# Fitting a Helical Binder to a Mixed Surface on a DUF982 Domain

The target is a DUF982 domain-containing protein from Hyphomicrobiales. The site considered here is built from helices, and it poses a mixed chemical problem. Leucine, isoleucine, valine and cysteine side chains offer a greasy surface that rewards close nonpolar packing, while histidines, a lysine and a glutamate nearby call for polar or charged partners. A binder must serve both on one rigid face.

Target sequence: MQQQDRPEASQIVWLTPVDLHIEGQGHRILRGPCDALCYLVHEWSSIHGLYYERAKQSCIEALHHTRCAEEARRDVLSAVEHSADQTSH

Starting binder sequence: SIKKKVKKVKKLKKKYIKLVDKFKGEDDEEKANKLLRELKKFSKEIMDKAKKIIEEASDDDETERELKAEAYEVHQEVLLLFADVLDQN

Modelled complex:
């Protein structure tokens, strides 16, 4: 059985959105790896440590359909958690 | 019209790609940093315009569904290119 058509252009979504509380911006809702990658490359203000780079790569791979989207979600949460420790503001 | 808006964002993407190539070929650190800031702003502009098209396009019309898919491809390609630019730096 072979898929004949490419999927319609729709965002890959996570089962549970990531809800980030960012001082000065309120809540930033990440609904999937596309939202997360946008956040990481346009809105991220912390240093780019190992967890950041892993999250970025995982989101890229999820958008290419070479990584499970839920794994990318886990990596994004790890990056956010570790950035709070590093920024200490 | 949606068709005209999609044509415009595709033209912006072509300009964006040329700017990415200019960044990759730039040897001067100060000029490269200026180009990187321009790429960040330009990527966000194009992606925001593409997102508005995606939100505006009707799911009930086959032509608009195709145009929506084209806008999503622009959004995702511009995002992935910017993520790649950040890895080069």

Everything below is a computational prediction, structures and outcomes alike; no assay has tested any of it.

The starting binder meets the target with helices 2 and 3. On helix 3, L79 lies against target residues C34, L37 and C38, L80 against I60, A83 against L37 and I60, F82 against V41 and H42, and L86 against V41. Y72 touches S10 and Q11 and hydrogen-bonds to the backbone of S10. D87 forms a salt bridge with K56 but sits near the like-charged E53. On helix 2, K40, K44 and M47 pack around H42, and S43 hydrogen-bonds to it. This design is the first running best.

## L86->F

The mutation L86->F, on helix 3, puts an aromatic ring in place of a leucine. The variant is predicted to bind more weakly, so the running best is unchanged. L86 rests against target V41; F86 keeps that contact and adds H48, while Y72 gains a hydrogen bond to Q11. The contacts therefore do not explain the loss, though the bulkier ring may simply fit less well.

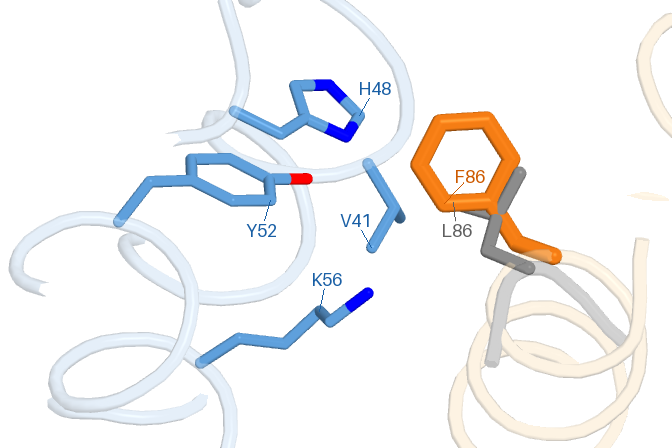
Close-up of L86->F, with the old side chain in gray, the new one in orange and target residues V41, H48, Y52 and K56 in blue. In every panel, a dashed line is a polar contact in that particular model; some don't hold up in repeat predictions, and the text doesn't count them.

## D87->N

Near the end of helix 3, D87->N trades a charged carboxylate for a neutral amide of similar size. Predicted binding is about the same, and the running best stays as it was. D87 has a salt bridge to target K56 and an unfavorable neighbor in E53. N87 keeps a hydrogen bond to K56 without the negative charge, so the lost attraction and the relieved repulsion may roughly cancel.

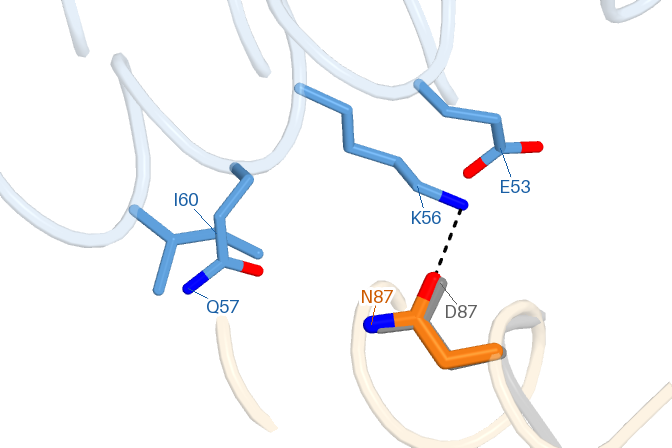
Close-up of D87->N with target residues E53, K56, Q57 and I60.

## L79->E

The mutation L79->E places a negative charge in the middle of helix 3's binding face. The variant is predicted to bind much more weakly and is not carried forward. L79 packs against target C34, L37 and C38. With E79 the prediction settles on no reliable placement, so no new contacts can be read. A likely reason is that a charged side chain is poorly suited to this nonpolar surface.

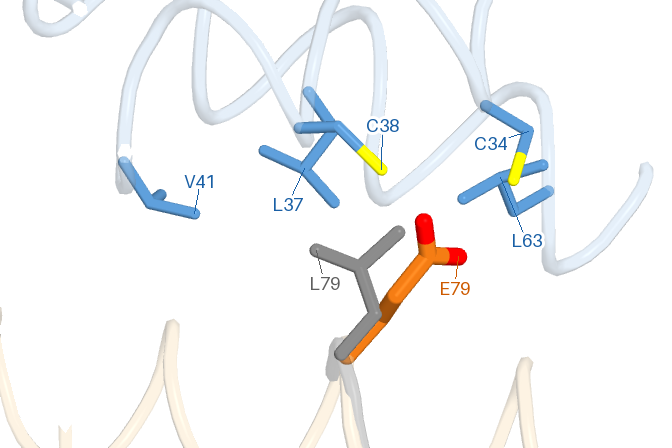
Close-up of L79->E, laid onto the earlier design's pose, with target residues C34, L37, C38, V41 and L63.

## K44->S with D87->K

This variant combines K44->S on helix 2 with D87->K on helix 3. Predicted binding is much weaker, and the running best remains in place. Before the change, K44 packs on target H42 and D87 pairs with K56. Afterwards the binder cannot be placed with confidence. K87 would bring a positive charge toward K56, a plausible source of repulsion, but the two mutations are not separated here.

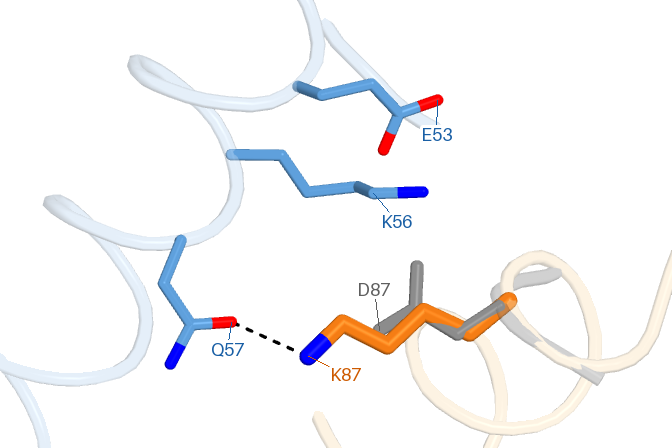
Close-up of D87->K with target residues E53, K56 and Q57.

## D87->Y

Here D87->Y replaces the small acid with a large aromatic side chain. The variant is predicted to bind more weakly, leaving the running best as it was. Y87 gives up the salt bridge with target K56 and packs on I60 and H64 instead. The whole pose shifts: K40 moves from H42 to V41, L80 from I60 to A9, L86 gains I60, and Y72 loses Q11. The larger side chain probably does not fit the original arrangement.

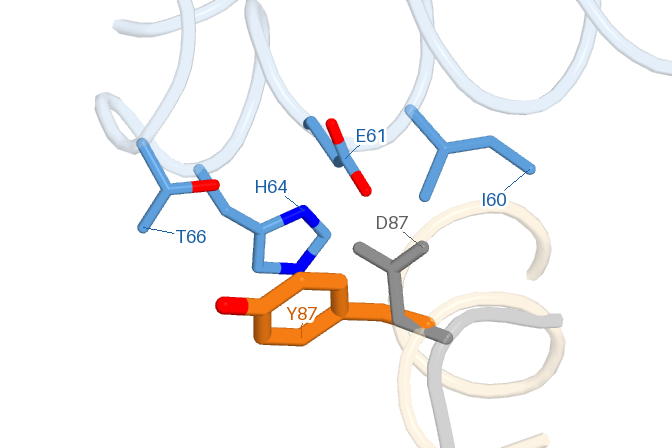
Close-up of D87->Y, with the old binder laid onto the new pose, and target residues I60, E61, H64 and T66.

## Q76->L

On helix 3, Q76->L swaps a polar amide for a nonpolar side chain. The variant is predicted to bind more tightly and becomes the running best, so L76 is carried forward. Q76 only grazes target L63, whereas L76 packs against both L63 and S10. The gain plausibly comes from pairing one nonpolar side chain with another at L63.

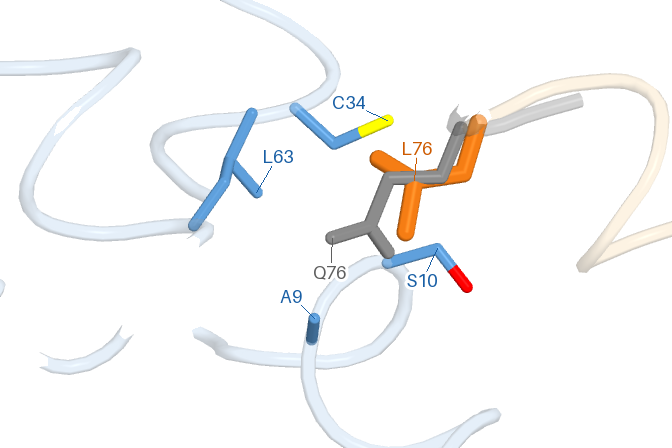
Close-up of Q76->L with target residues A9, S10, C34 and L63.

## Y72->S

The mutation Y72->S, earlier on helix 3, trims an aromatic side chain to a small polar one. Predicted binding is about the same, and the running best keeps Y72. In that design Y72 packs on target Q11; S72 makes only slight contact with S10. Elsewhere L76 gains A9 and M47 loses C38. The tyrosine ring seems to contribute little here.

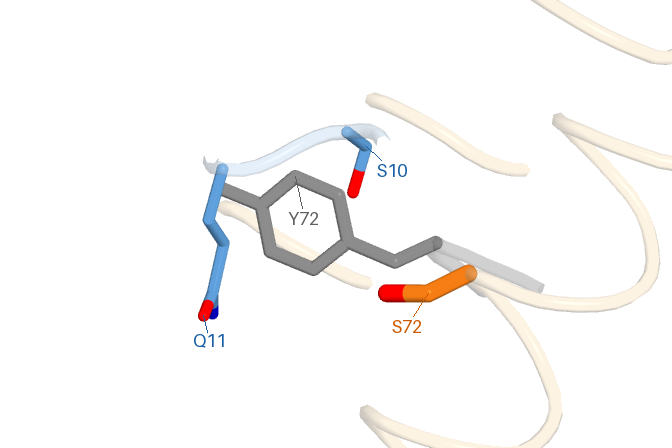
Close-up of Y72->S with target residues S10 and Q11.

## E55->A with D87->N

This variant pairs E55->A on helix 2 with D87->N on helix 3, now in the presence of L76. It is predicted to bind more tightly and becomes the running best, carrying A55 and N87 forward. Residue 55 has no lasting target contact before or after. N87 exchanges the salt bridge with target K56 for a hydrogen bond and removes the like charge near E53, while M47 loses C38. D87->N alone made little difference in the starting design, but E55->A is never tested alone, so the gain belongs to the pair.

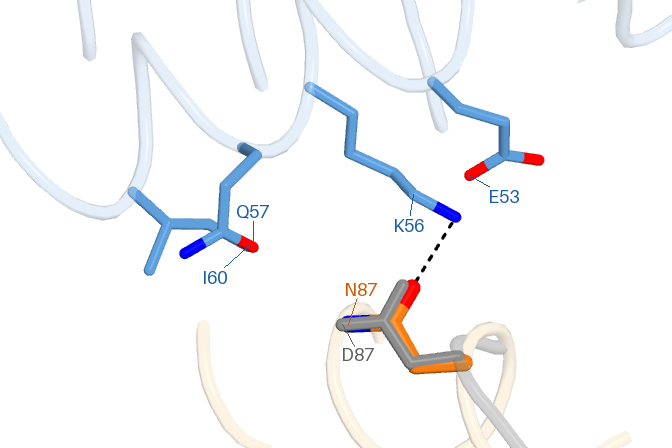
Close-up of D87->N with target residues E53, K56, Q57 and I60.

## V85->I

On helix 3, V85->I adds a single carbon to a nonpolar side chain. The variant is predicted to bind more weakly, and the running best is retained. Neither V85 nor I85 keeps a steady contact with the target, so the interface offers no explanation.

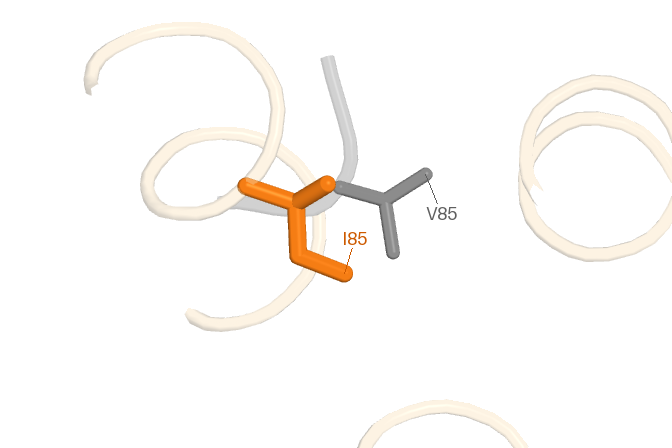
Close-up of V85->I, where no target residue is close enough to be drawn.

## I2->L with K15->E

Both mutations, I2->L and K15->E, lie on helix 1. The variant is predicted to bind about as tightly as the running best, which stays unchanged. The first is a conservative nonpolar swap and the second reverses a charge, but neither position holds a target contact in either design, which fits the small effect.

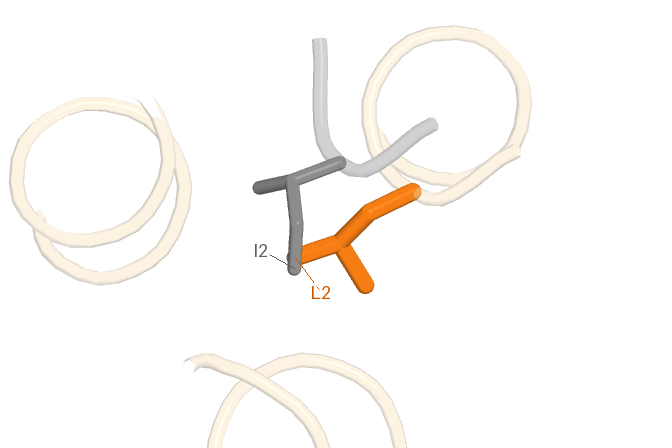
Close-up of I2->L, where no target residue is close enough to be drawn.

## Y72->F with L80->V

Two helix 3 mutations are joined: Y72->F removes a hydroxyl, and L80->V shortens a nonpolar side chain. Predicted binding is much weaker, so neither is kept. F72 packs on target S10 where Y72 packs on Q11. L80 rests firmly on I60, but V80 only skims L63 and H64. Since Y72->S was tolerated, the shorter residue at 80 is the likelier weakness, though no variant isolates it.

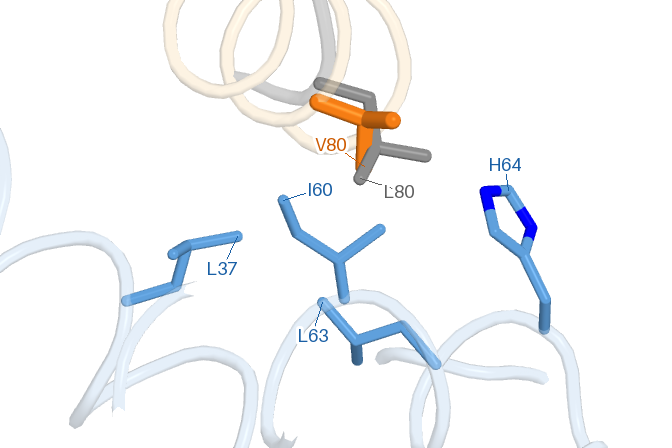
Close-up of L80->V with target residues L37, I60, L63 and H64.

## D61->G

The mutation D61->G removes a charged side chain from the loop between helices 2 and 3. Predicted binding is essentially unchanged, and D61 stays in the running best. Residue 61 makes no steady target contact in either form, consistent with its small influence.

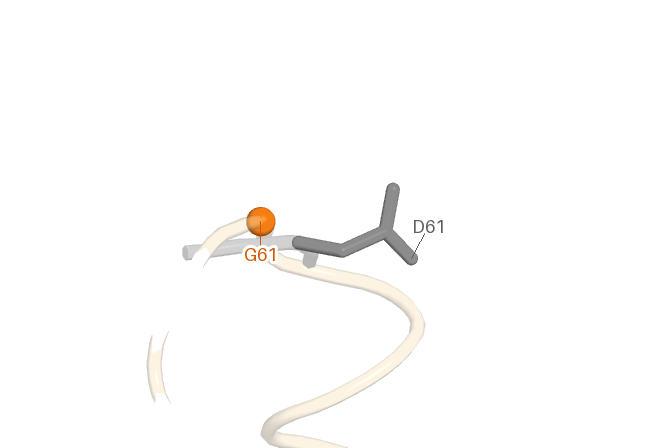
Close-up of D61->G, where no target residue is close enough to be drawn.

## K5->R

On helix 1, K5->R exchanges one positively charged side chain for another. The prediction is again about level with the running best, which keeps K5. The position is away from the interface and the charge is preserved, so little change is unsurprising.

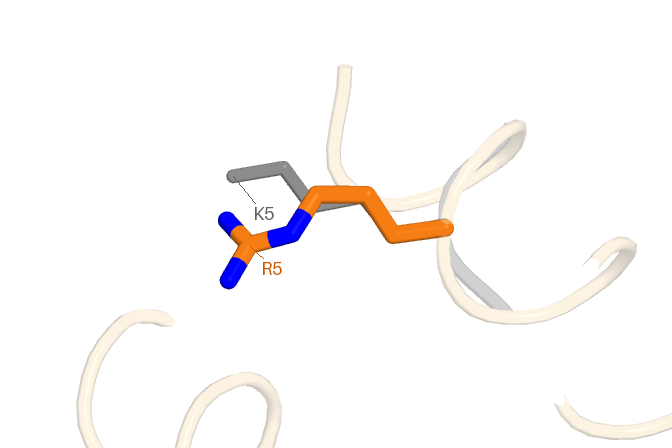
Close-up of K5->R, where no target residue is close enough to be drawn.

## M47->V

On helix 2, M47->V replaces a long, flexible nonpolar side chain with a shorter, branched one. The variant is predicted to bind more weakly, and M47 is retained. Both residues pack on target H42, so that contact does not tell them apart. In the variant, however, binder K51 comes close to target R28, and this meeting of like charges may contribute to the loss.

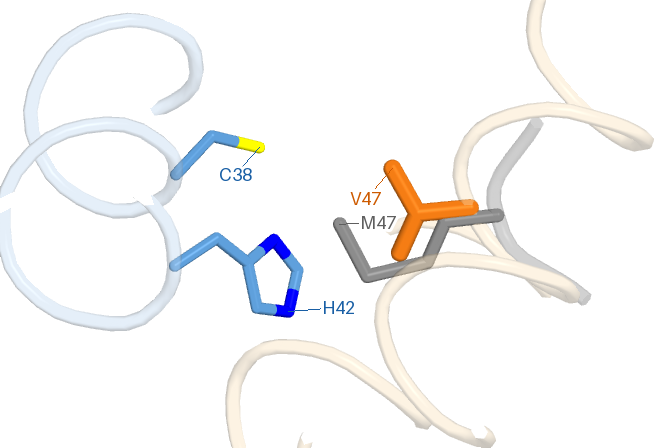
Close-up of M47->V with target residues C38 and H42.

## V9->I with R65->A

This variant joins V9->I on helix 1 to R65->A on helix 3. It is predicted to bind about as tightly as the running best, which remains the reference. Neither residue holds a target contact before or after, so the interface gives no reason to expect a large shift.

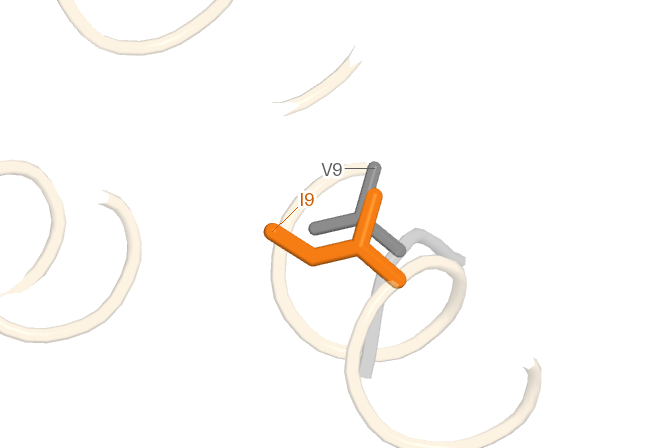
Close-up of V9->I, where no target residue is close enough to be drawn.

## H75->S with F82->L

Both mutations are on helix 3: H75->S and F82->L. The variant is predicted to bind much more weakly and is set aside. H75 only brushes target C34 and C38, and S75 has no steady contact. L82 still packs on V41 and H42, as F82 does, but K40 loses H42. Losing the broad aromatic ring at 82 may matter, although the pair leaves the blame undivided.

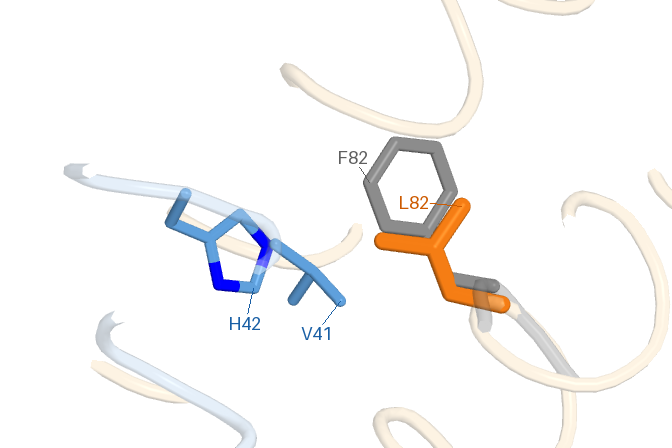
Close-up of F82->L with target residues V41 and H42.

## L76->E with N87->Y

On helix 3, L76->E introduces a negative charge and N87->Y a large ring. Predicted binding is much weaker, and the running best keeps L76 and N87. E76 loses the packing on target L63 and only grazes S10; Y87 drops the hydrogen bond to K56 and packs on I60 and H64. The pose shifts as well: L79 gains C34 and L86 gains I60, but K40 and F82 lose H42 and L80 loses I60. A charge facing nonpolar L63 is a plausible problem, but its share cannot be separated from that of Y87.

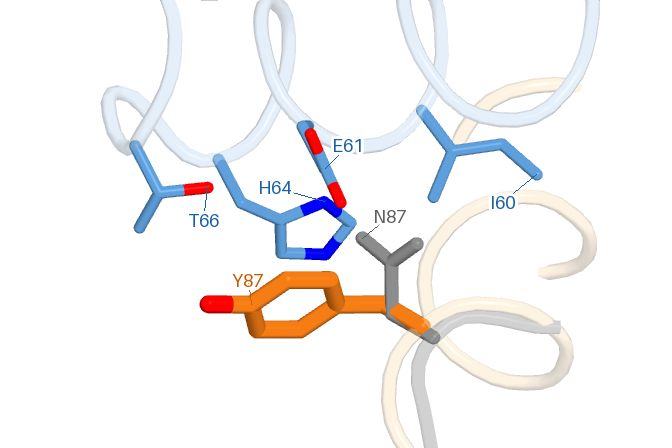
Close-up of N87->Y, with the old binder laid onto the new pose, and target residues I60, E61, H64 and T66.

## L79->F with L86->M

Two leucines on helix 3 change together, L79->F and L86->M. The variant is predicted to bind much more weakly, so both leucines stay. In the running best, L79 packs on target L37 and C38, and L86 on V41. The altered binder has no dependable placement, so its contacts cannot be compared. The larger ring at 79 may not fit, but the effect of each change remains unknown.

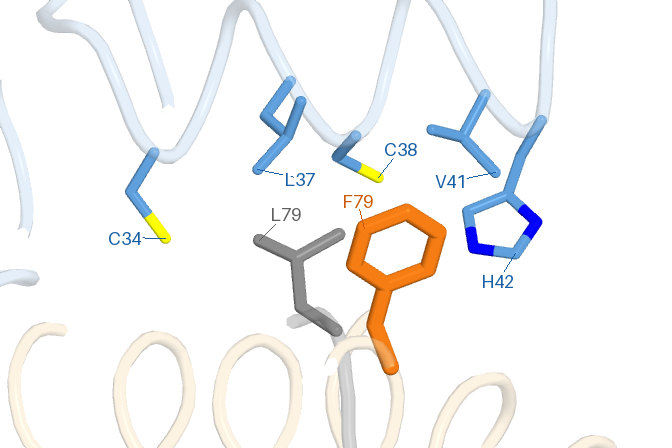
Close-up of L79->F with target residues C34, L37, C38, V41 and H42.

## The best design

The best design overall carries Q76->L, E55->A and D87->N, and is predicted to bind much more tightly than the starting binder.

Final binder sequence: SIKKKVKKVKKLKKKYIKLVDKFKGEDDEEKANKLLRELKKFSKEIMDKAKKIIAEASDDDETERELKAEAYEVHLEVLLLFADVLNQN

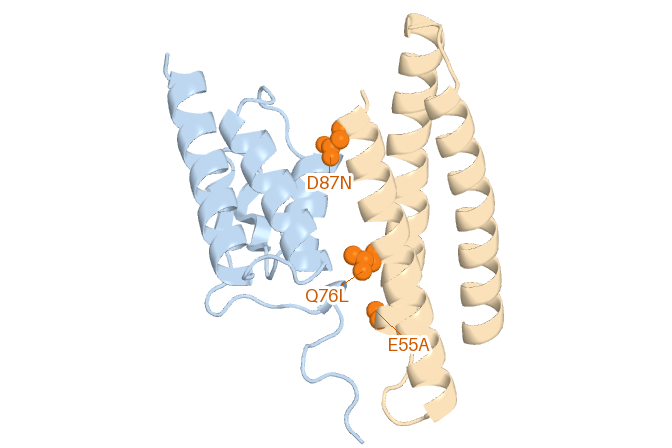
The whole final complex, with the target in pale blue, the binder in pale orange and the side chains that differ from the start as orange spheres.

## What this target wants from a binder

The predictions favor a nonpolar stripe along helix 3. Leucine at 76 faces target L63, and it improves on glutamine. Leucine at 79 covers L37 and C38; glutamate there is strongly disfavored, and phenylalanine fares badly alongside a second change. Leucine at 80 meets I60, with valine doubtful because it was tried only in a pair. At 86, leucine against V41 is preferred to phenylalanine, while methionine is not tested alone.

Around H42, the predictions favor methionine over valine at 47 and suggest keeping phenylalanine at 82, though the evidence for the latter comes from a paired change. K40, S43 and K44 also meet H42, but their separate worth is unresolved.

Position 87 calls for a compact side chain that can engage K56. Aspartate and asparagine both do so, and asparagine belongs to the best design. Tyrosine is disfavored, and lysine looks unsuitable, though it was tried only with K44->S.

Position 72 tolerates serine. The helix 1 and loop changes tried here matter little, yet V85->I shows that a residue without steady target contact can still affect the prediction. The main things to avoid are charge against the nonpolar surface, and extra bulk where the existing fit is already close.